Scientist: The target is NAD kinase (nadK) from Syntrophomonas wolfei subsp. wolfei: MKIILVNNRFKENTEKKAQEIAGQLSALNVEVIIDNGLDEPYAGTVDFIMVLGGDGTMLRAARRYGQRAIPVLGVNMGTVGFLSNIEINELAEYLPLILREEYSLEARMMLEVAVFQQQSLLTRVFCLNELLLRSNSPRMLSFALEISGQKLEPYRGDGLIVSTTTGSTAYSLSAGGPIADPQLDAFIVTPVASHIINKRPLVVSPEREISLHLLEEREAIIGIDGQIKMDFGAENRVLIKRAPHPLLMVNLKAKPFFTSIDRSLQRQ

The starting antibody Fv, with each chain numbered sequentially, is: VH: QVQLQQWGAGLLKPSETLSLTCAVYGGSFSGYYWSWIRQPPGKGLEWIGEIYHSGSTNYNPSLKSRVTISVETSKNQFSLKLSSVTAADTAVYYCAREGFLYWSPYGMDVWGRGTLVTVSS VL: DIEMTQSPDSLAVSLGERATINCRSSQSVLYSSNNKNYLAWYQQNPGQPPKLLIYWASTRESGVPDRFSGSGSGTDFTLTISSLQAEDVAVYYCQQYYSTPRTFGQGTKVEIK

Backbone model:
Amino acid sequence: MKIILVNNRFKENTEKKAQEIAGQLSALNVEVIIDNGLDEPYAGTVDFIMVLGGDGTMLRAARRYGQRAIPVLGVNMGTVGFLSNIEINELAEYLPLILREEYSLEARMMLEVAVFQQQSLLTRVFCLNELLLRSNSPRMLSFALEISGQKLEPYRGDGLIVSTTTGSTAYSLSAGGPIADPQLDAFIVTPVASHIINKRPLVVSPEREISLHLLEEREAIIGIDGQIKMDFGAENRVLIKRAPHPLLMVNLKAKPFFTSIDRSLQRQ
Amino acid sequence: QVQLQQWGAGLLKPSETLSLTCAVYGGSFSGYYWSWIRQPPGKGLEWIGEIYHSGSTNYNPSLKSRVTISVETSKNQFSLKLSSVTAADTAVYYCAREGFLYWSPYGMDVWGRGTLVTVSS
Amino acid sequence: DIEMTQSPDSLAVSLGERATINCRSSQSVLYSSNNKNYLAWYQQNPGQPPKLLIYWASTRESGVPDRFSGSGSGTDFTLTISSLQAEDVAVYYCQQYYSTPRTFGQGTKVEIK
């Protein structure tokens, strides 16, 4: 059995704990690849991904490995979040179940985000929570939104969020978007500080294609999961689709979404 | 290891339509752009166009009025049609894969062996 | 269109000596957001299809000998063969994939002096 162990290199306790867990797994004849974010993603075949940390570490793991259809377990290291399943002090209890593959999987929709220079592909990335288009200056953006080729009235404001349902409790919520059941597949399109009064959040079928481009020359940024930033200008266009594969989240311990919403949001 | 095999008629008369097919073996067809490139004898390389597995195309503007690239996803194949050929279209024609790694394109990493197409005078 | 200009058009180099090929693009091929230059180098032996040598201006493709290296950024690029071997006699092309149409340099023929 081969496992990727994902940690955050900027947190000393996480790094030391990752080495300790890797040693424990190696003693059980489990091959361990550590991904602390310094190197390119591991390209070889693996059976399981264990994420040590909070939601941010899970977001990075999802971007790196989410399209490979590998089970991913979030292990909380003390930070309250939405994406962990078990606590670090419970790992020894659940480890036999992990090794025997006795767990269920929950599918979470991801976004496929492609950025173009006119018609030429510059990059294609995947994200679990959201794409943010925002101004990179004091001036507002004027931009066009198309949904499956249908042009909406131009937007004007600070930007726009295109979120998954999993991302509905992240930046989209702060910008006025709805909380969505993460088992649903949908886009949530949420304006950021819109100066157009009638621009409301939209819930859109996952089968749609969403396109964004600027209508004026302005300095803008595309943000991915709040962790990747890409310059975005008047010659660029971004296309957003449902990713080919969902993130397969491991479920060892029941975590009812609806009964935990208030607690999780209060503790961010 | 991805391999490309290409075929089609190698001798044409002026005004005919060039038709070539490229088949993809040993790898994924999905997720890539697939290109056609030509090289007149003793000359350089000219990109003709590309197609994404979903059917989206980009053509060289110099050829756009005569070029159609299409995909047959169920067979992992893509094809080139170039209408109204003249002697100037005599070239070796290659199919190629646009490489993609770590969220970025990286050029044409797999090529077909080439097909010489001669347009008689 | 982004025009690609190579120099020289041909180059004769003694075995074991350094060969240097320059490529200039009419526009920047650097995607600043990921700091990658969307520029490739190909080798074409007589009667063969082109073979990818270098991508992102300086990254060697798998199986390419260490004597091949690429450098440069933005609009000015260089392919270097540090110690020319007999099998390196070929035509070399640079190519940009930042924009459509994809464009190639005119080629540089490398021969043994």
């Amino acid at each position: 059995m081969k496992i990727i162990l994902v940690n955050n290199r900027f947190k000393e306790n996480t790094e030391k704990k990752a080495q300790e867990i890797a040693g424990q797994l190696s003693a059980l004849n489990v091959e361990v690849i550590i991904d602390n974010g310094l190197d390119e993603p591991y390209a070889g075949t693996v059976d399981f991904i264990m994420v040590l940390g909070g939601d941010g570490t899970m977001l990075r793991a999802a971007r790196r490995y989410g399209q490979r259809a590998i089970p991913v377990l979030g292990v909380n290291m003390g930070t309250v979040g939405f994406l962990s399943n078990i606590e670090i002090n419970e790992l020894a209890e659940y480890l036999p179940l992990i090794l025997r593959e006795e767990y269920s999987l929950e599918a979470r929709m991801m976004l496929e985000v492609a950025v173009f220079q006119q018609q030429s592909l510059l990059t294609r990335v995947f994200c679990l929570n959201e794409l943010l288009l925002r101004s990179n200056s004091p001036r507002m953006l004027s931009f066009a939104l198309e949904i499956s080729g249908q042009k909406l009235e131009p937007y004007r404001g600070d930007g726009l969020i295109v979120s998954t349902t999993t991302g509905s409790t992240a930046y989209s919520l702060s910008a006025g978007g709805p909380i969505a059941d993460p088992q649903l597949d949908a886009f949530i399109v949420t304006p950021v500080a819109s100066h157009i009064i009638n621009k409301r959040p939209l819930v859109v079928s996952p089968e749609r294609e969403i396109s964004l481009h600027l209508l004026e020359e302005r300095e803008a940024i595309i943000g991915i999961d709040g962790q990747i930033k890409m310059d975005f200008g008047a010659e660029n266009r971004v296309l957003i689709k449902r990713a080919p594969h969902p993130l397969l989240m491991v479920n060892l311990k029941a975590k009812p979404f609806f009964t935990s919403i208030d607690r999780s949001l209060q503790r961010q | 290891q991805v391999q490309l095999q290409q075929w089609g008629a190698g001798l044409l008369k002026p005004s005919e339509t060039l038709s070539l097919t490229c088949a993809v073996y040993g790898g994924s067809f999905s997720g890539y752009y697939w290109s056609w490139i030509r090289q007149p004898p003793g000359k350089g390389l000219e990109w003709i166009g590309e197609i994404y597995h979903s059917g989206s195309t980009n053509y060289n503007p110099s050829l756009k009025s005569r070029v159609t690239i299409s995909v047959e996803t169920s067979k992992n194949q893509f094809s080139l049609k170039l209408s109204s050929v003249t002697a100037a279209d005599t070239a070796v024609y290659y199919c190629a894969r646009e490489g993609f790694l770590y969220w970025s394109p990286y050029g044409m990493d797999v090529w077909g062996r080439g097909t010489l197409v001669t347009v008689s005078s | 269109d982004i025009e690609m200009t190579q120099s020289p058009d041909s180059l004769a180099v003694s075995l074991g000596e350094r060969a240097t090929i320059n490529c200039r693009s009419s526009q920047s091929v650097l995607y600043s957001s990921n700091n990658k230059n969307y520029l490739a180098w190909y080798q074409q032996n007589p009667g063969q299809p082109p073979k990818l040598l270098i991508y992102w201006a300086s990254t060697r493709e798998s199986g390419v000998p260490d004597r091949f290296s690429g450098s440069g950024s933005g609009t000015d690029f260089t392919l270097t063969i540090s110690s020319l071997q007999a099998e390196d006699v070929a035509v070399y092309y640079c190519q940009q994939y930042y924009s459509t149409p994809r464009t190639f340099g005119q080629g540089t023929k490398v021969e043994i002096k």

Colleague: All structures and binding outcomes here are computed predictions rather than measurements.

Scientist: Should heavy E50→Y/Y102→E with light R102→Y go into the affinity-maturation round?

Colleague: No; the combination is predicted to undermine binding severely. Heavy Y102, in CDR-H3, rests against target E40 and P41, and glutamate there puts a negative charge beside E40. The light mutation removes a hydrogen bond to target S120, while heavy Y50 only grazes the target. Repulsion and the lost bond may both contribute.

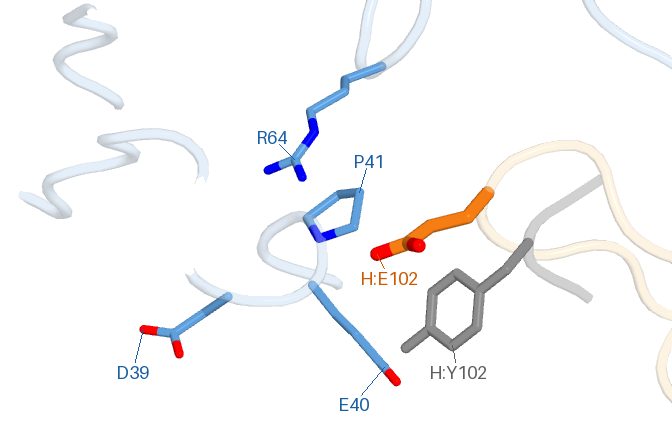
Heavy Y102→E, with the old side chain in gray, the new one in orange, and target D39, E40, P41 and R64 in blue. Each close-up shows one of several predicted models, with close polar atoms joined by dashes; only those that persist from model to model count as bonds in the text.

Scientist: Is the heavy Y102→K variant a poorer binder than the baseline?

Colleague: Yes, it is modelled as much poorer. Lysine still touches target E40 but loses P41, and neighboring heavy W103 loses target P41 and R64. An opposite charge near E40 apparently cannot replace the ring's fit.

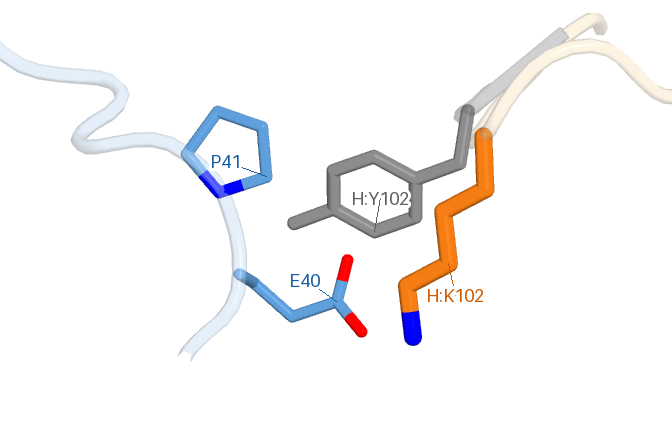
Heavy Y102→K with target E40 and P41.

Scientist: Does heavy S54→E with light N34→F strengthen or weaken the complex?

Colleague: It strengthens the predicted complex and becomes the baseline. In CDR-L1, light N34 only brushes target L122, whereas phenylalanine lies against target T123, I228 and M230. Heavy E54, in CDR-H2, just reaches target K241. Covering that largely nonpolar patch with a ring seems the likelier benefit, though the mutations arrive together.

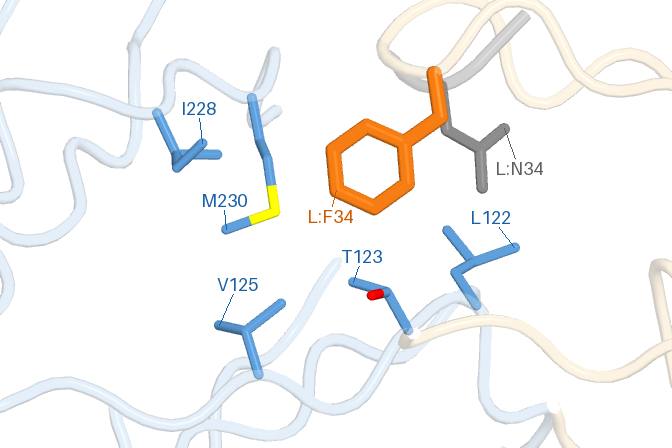
Light N34→F with target L122, T123, V125, I228 and M230.

Scientist: Should heavy E54→R/Y102→E with light F34→N go forward?

Colleague: No; predicted binding falls sharply. This variant cannot be placed reliably on the target, so its contacts are unknown. Plausible liabilities are the missing light-chain ring, glutamate near target E40 and arginine near target K241.

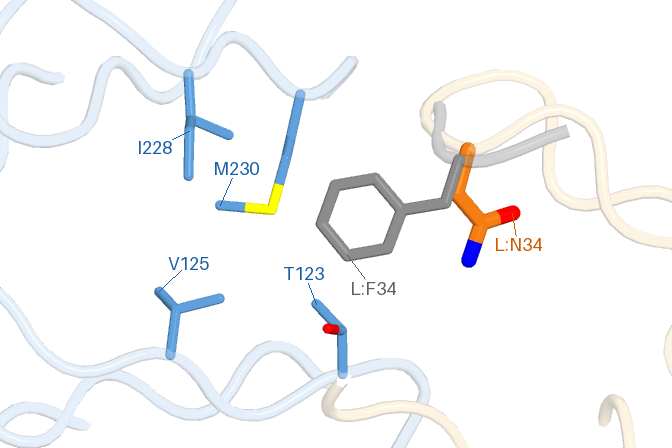
Light F34→N with target T123, V125, I228 and M230.

Scientist: Is heavy E50→T/Y102→H with light S99→T a poorer binder than the baseline?

Colleague: Yes, it is predicted to be poorer. Histidine keeps target P41 and hydrogen-bonds to E40, and light T99, in CDR-L3, bonds to target Q118. Heavy position 50 has no stable contact either way, while light T100 loses its hold on target S120. New hydrogen bonds need not pay off, perhaps because polar groups give up water to form them.

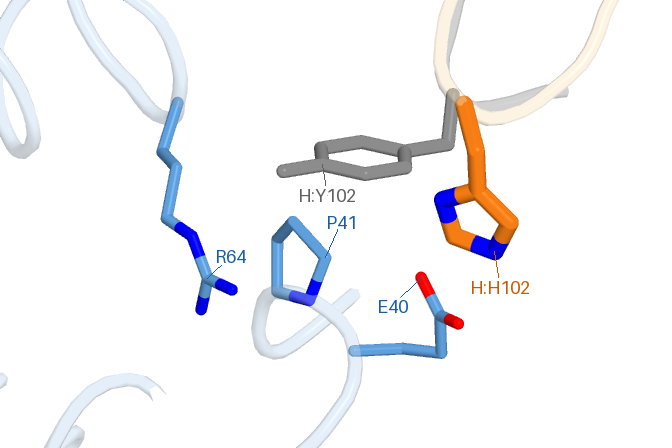
Heavy Y102→H with target E40, P41 and R64.

Scientist: Does light S32→R strengthen or weaken the complex?

Colleague: Neither, by the prediction, so the baseline stays. This CDR-L1 serine skims target D231. Arginine could in principle pair with that aspartate, but it makes no lasting contact.

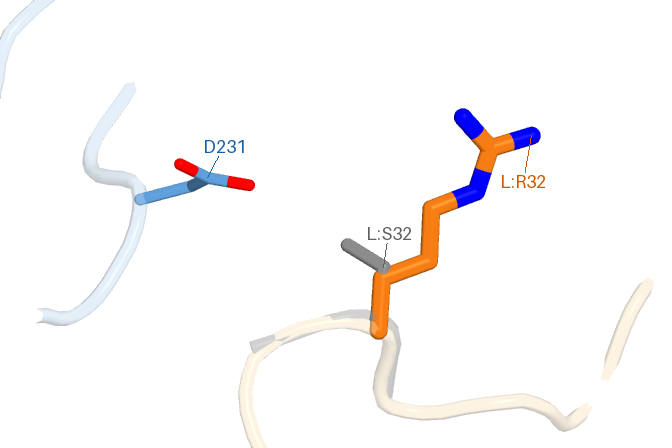
Light S32→R with target D231.

Scientist: Should heavy E54→S/Y102→T with light F34→N enter the maturation round?

Colleague: No; it is expected to undermine binding greatly. Light N34 gives up target T123, I228 and M230, and heavy T102 loses target P41, only grazing E40. Heavy position 54 stays at the fringe of target K241. Removing both rings probably explains the damage.

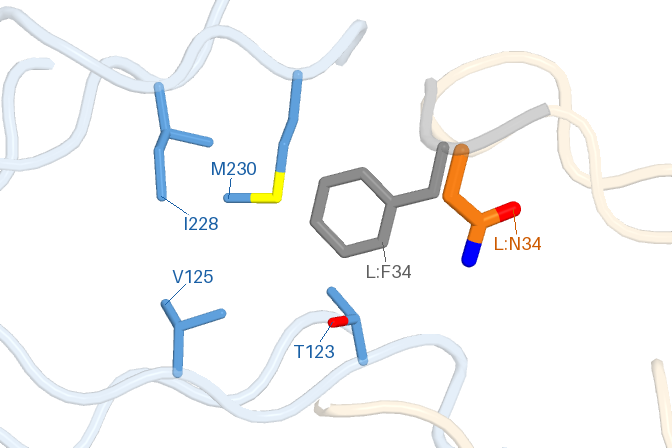
Light F34→N with target T123, V125, I228 and M230.

Scientist: Is heavy Y52→W/Y102→H with light S99→T a poorer binder?

Colleague: Yes, slightly poorer in the model. In CDR-H2, tryptophan still leans on target R124 but lacks the tyrosine's hydrogen bond to it. Histidine touches target E40 instead of P41, and light position 99 remains marginal against target S120. Either heavy mutation could account for the dip.

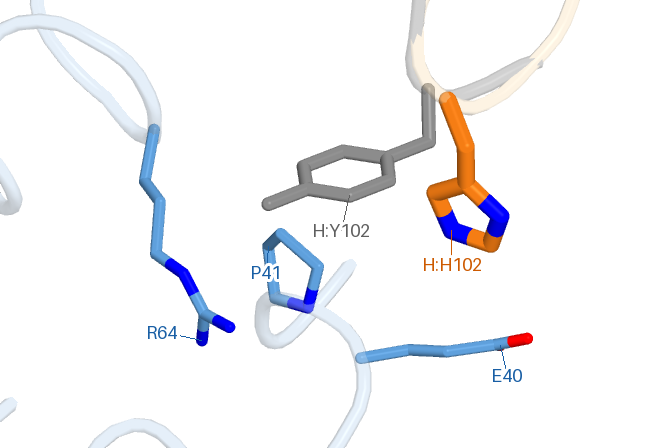
Heavy Y102→H with target E40, P41 and R64.

Scientist: Does light F34→Y/S99→T/T100→L strengthen or weaken the complex?

Colleague: It slightly strengthens the computed complex, and all three mutations join the baseline. Light Y34 stays against target T123 and M230, no longer reaching I228 but adding a hydrogen bond to T123. Light L100 covers target Q119 as well as S120, while light T99 changes little. These gains may outweigh the lost bond from heavy N58 to the target Q119 backbone.

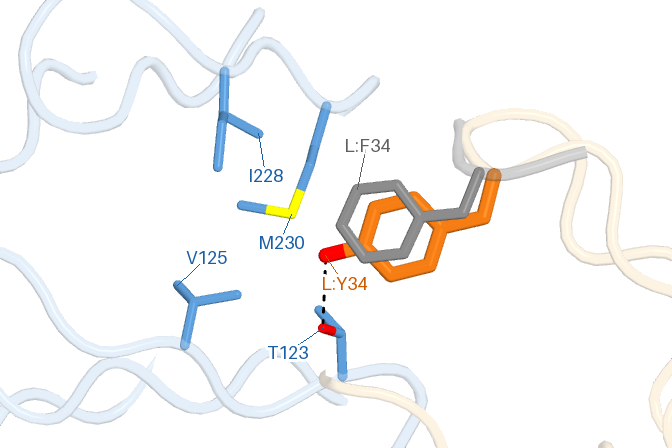
Light F34→Y with target T123, V125, I228 and M230.

Scientist: Should heavy L101→K go into the maturation round?

Colleague: It is optional; predicted binding seems unaffected, and the baseline keeps leucine. Neither side chain at this CDR-H3 position steadily engages the target, although light Y98 gains contact with target Q117.

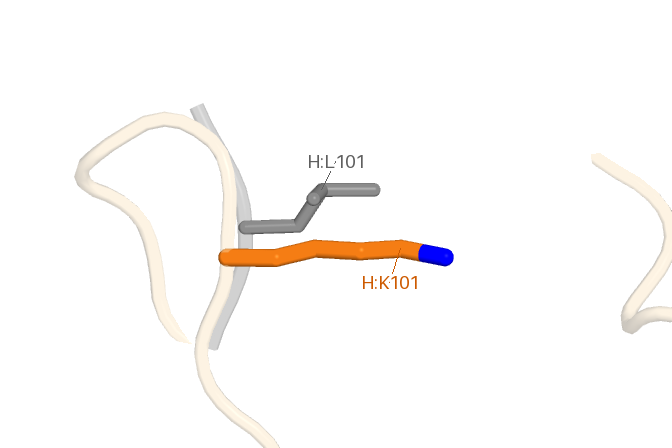
Heavy L101→K, with no target residue close enough to be drawn.

Scientist: Is heavy F100→L/Y102→Q/S104→T a poorer binder than the baseline?

Colleague: No, it is modelled as equivalent and is not adopted. Leucine hardly reaches target L121 and R124, where phenylalanine sits snugly, and heavy W103 loses its backbone hydrogen bond to target T123. However, glutamine bonds to target E40 and threonine to target T123. Gains and losses across CDR-H3 appear to cancel.

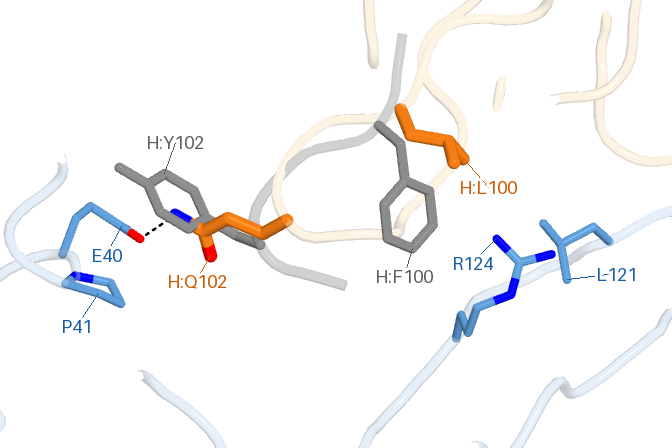
Heavy F100→L/Y102→Q with target E40, P41, L121 and R124.

Scientist: Does heavy S56→D/Y102→Q/S104→T with light S32→R strengthen or weaken the complex?

Colleague: It is predicted to do neither, so the baseline holds. Glutamine keeps target E40 but not P41, and heavy T104, like serine, merely brushes target L122. Heavy D56 and light R32 find no steady partner. The contacts don't explain why glutamine is tolerated here when lysine, which also keeps only E40, fares so badly.

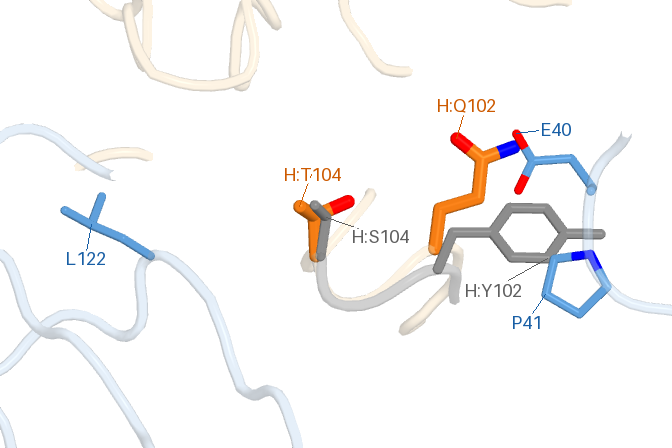
Heavy Y102→Q/S104→T with target E40, P41 and L122.

Scientist: Should heavy E50→Q/F100→L/Y102→Q go forward?

Colleague: It is optional; computed binding is about the same, and the baseline is unchanged. Heavy Q50 makes no stable contact. Leucine again loosens the fit at target L121 and R124, while heavy Q102 bonds to target E40. Heavy S104 now bonds to target T123, so that interaction does not require threonine.

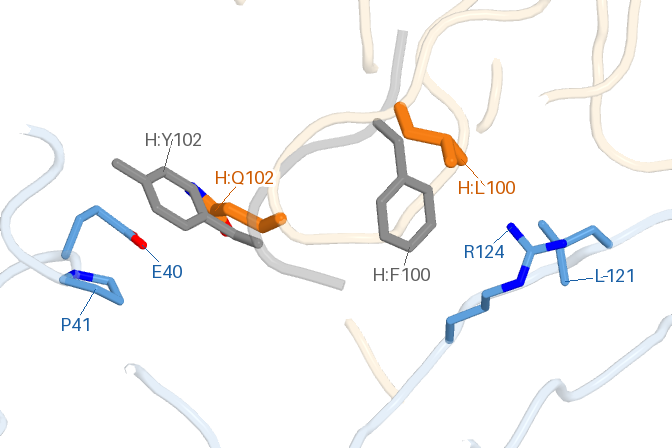
Heavy F100→L/Y102→Q with target E40, P41, L121 and R124.

Scientist: Is the variant with only heavy S104→T a poorer binder?

Colleague: No, it is predicted to be equivalent, and serine stays. Both residues only skim target L122, so the extra methyl group seems to have little to grip.

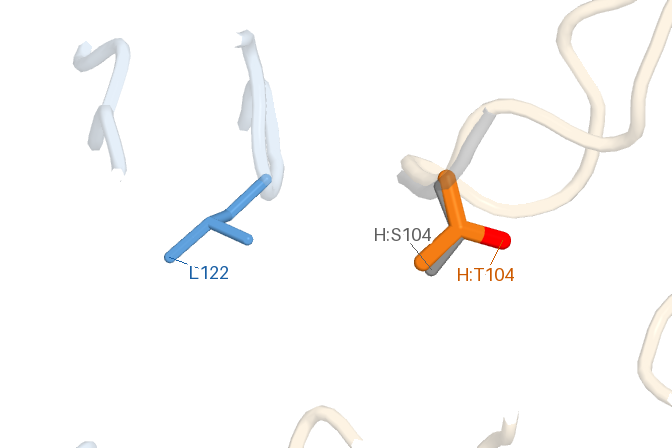
Heavy S104→T with target L122.

Scientist: Does heavy L101→K with light S32→R strengthen or weaken the complex?

Colleague: It slightly strengthens the modelled complex, and both are kept. Heavy K101 has no steady contact, and light R32, like serine, just reaches target D231. Light Y98 settles against target Q117, but it also does so in neutral variants. Each mutation is neutral alone, and the contacts leave this small gain unexplained.

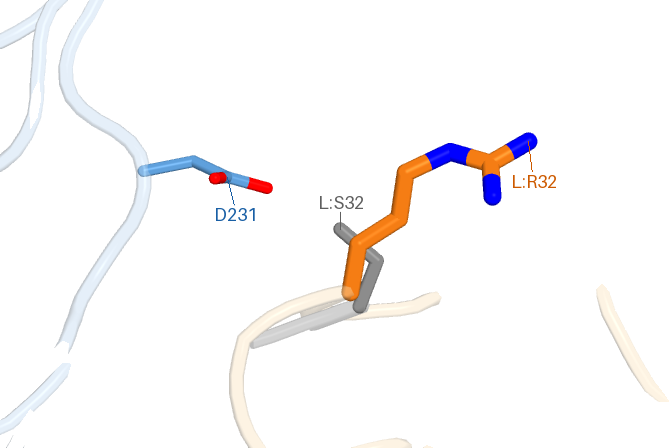
Light S32→R with target D231.

Scientist: Which design is best overall?

Colleague: That one, carrying heavy S54→E/L101→K and light S32→R/N34→Y/S99→T/T100→L. It has a confidently modelled interface and is predicted to bind far better than the start: VH: QVQLQQWGAGLLKPSETLSLTCAVYGGSFSGYYWSWIRQPPGKGLEWIGEIYHEGSTNYNPSLKSRVTISVETSKNQFSLKLSSVTAADTAVYYCAREGFKYWSPYGMDVWGRGTLVTVSS VL: DIEMTQSPDSLAVSLGERATINCRSSQSVLYRSYNKNYLAWYQQNPGQPPKLLIYWASTRESGVPDRFSGSGSGTDFTLTISSLQAEDVAVYYCQQYYTLPRTFGQGTKVEIK

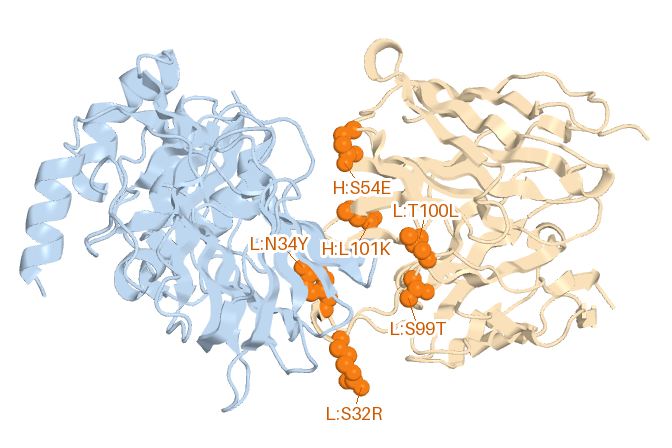
The whole final complex, with the target in pale blue, the binder in pale orange and side chains that differ from the start as orange spheres.

Scientist: What does this target want from a binder?

Colleague: The predictions favor aromatic side chains along the target strand from S120 to V125. Heavy Y33 and F100 cover target L121, heavy Y52 bonds to target R124, and heavy W103 ties its backbone to target T123 and R124. Light Y31, Y38 and Y98 surround target L122, while light R102 bonds to target S120. Most of these are never varied, so their importance is inferred from contacts.

The clearest opportunity appears to be an aromatic ring at light 34, over target T123 and M230, possibly helped by leucine at light 100. At heavy 102, the predictions favor tyrosine against target E40 and P41, and tolerate glutamine in the combinations tried. They disfavor lysine there, as well as variants containing glutamate, threonine or histidine, though those carry other mutations too. They also argue against giving up the hydrogen bonds to target S120 and R124, or counting on a nearby opposite charge to improve binding by itself.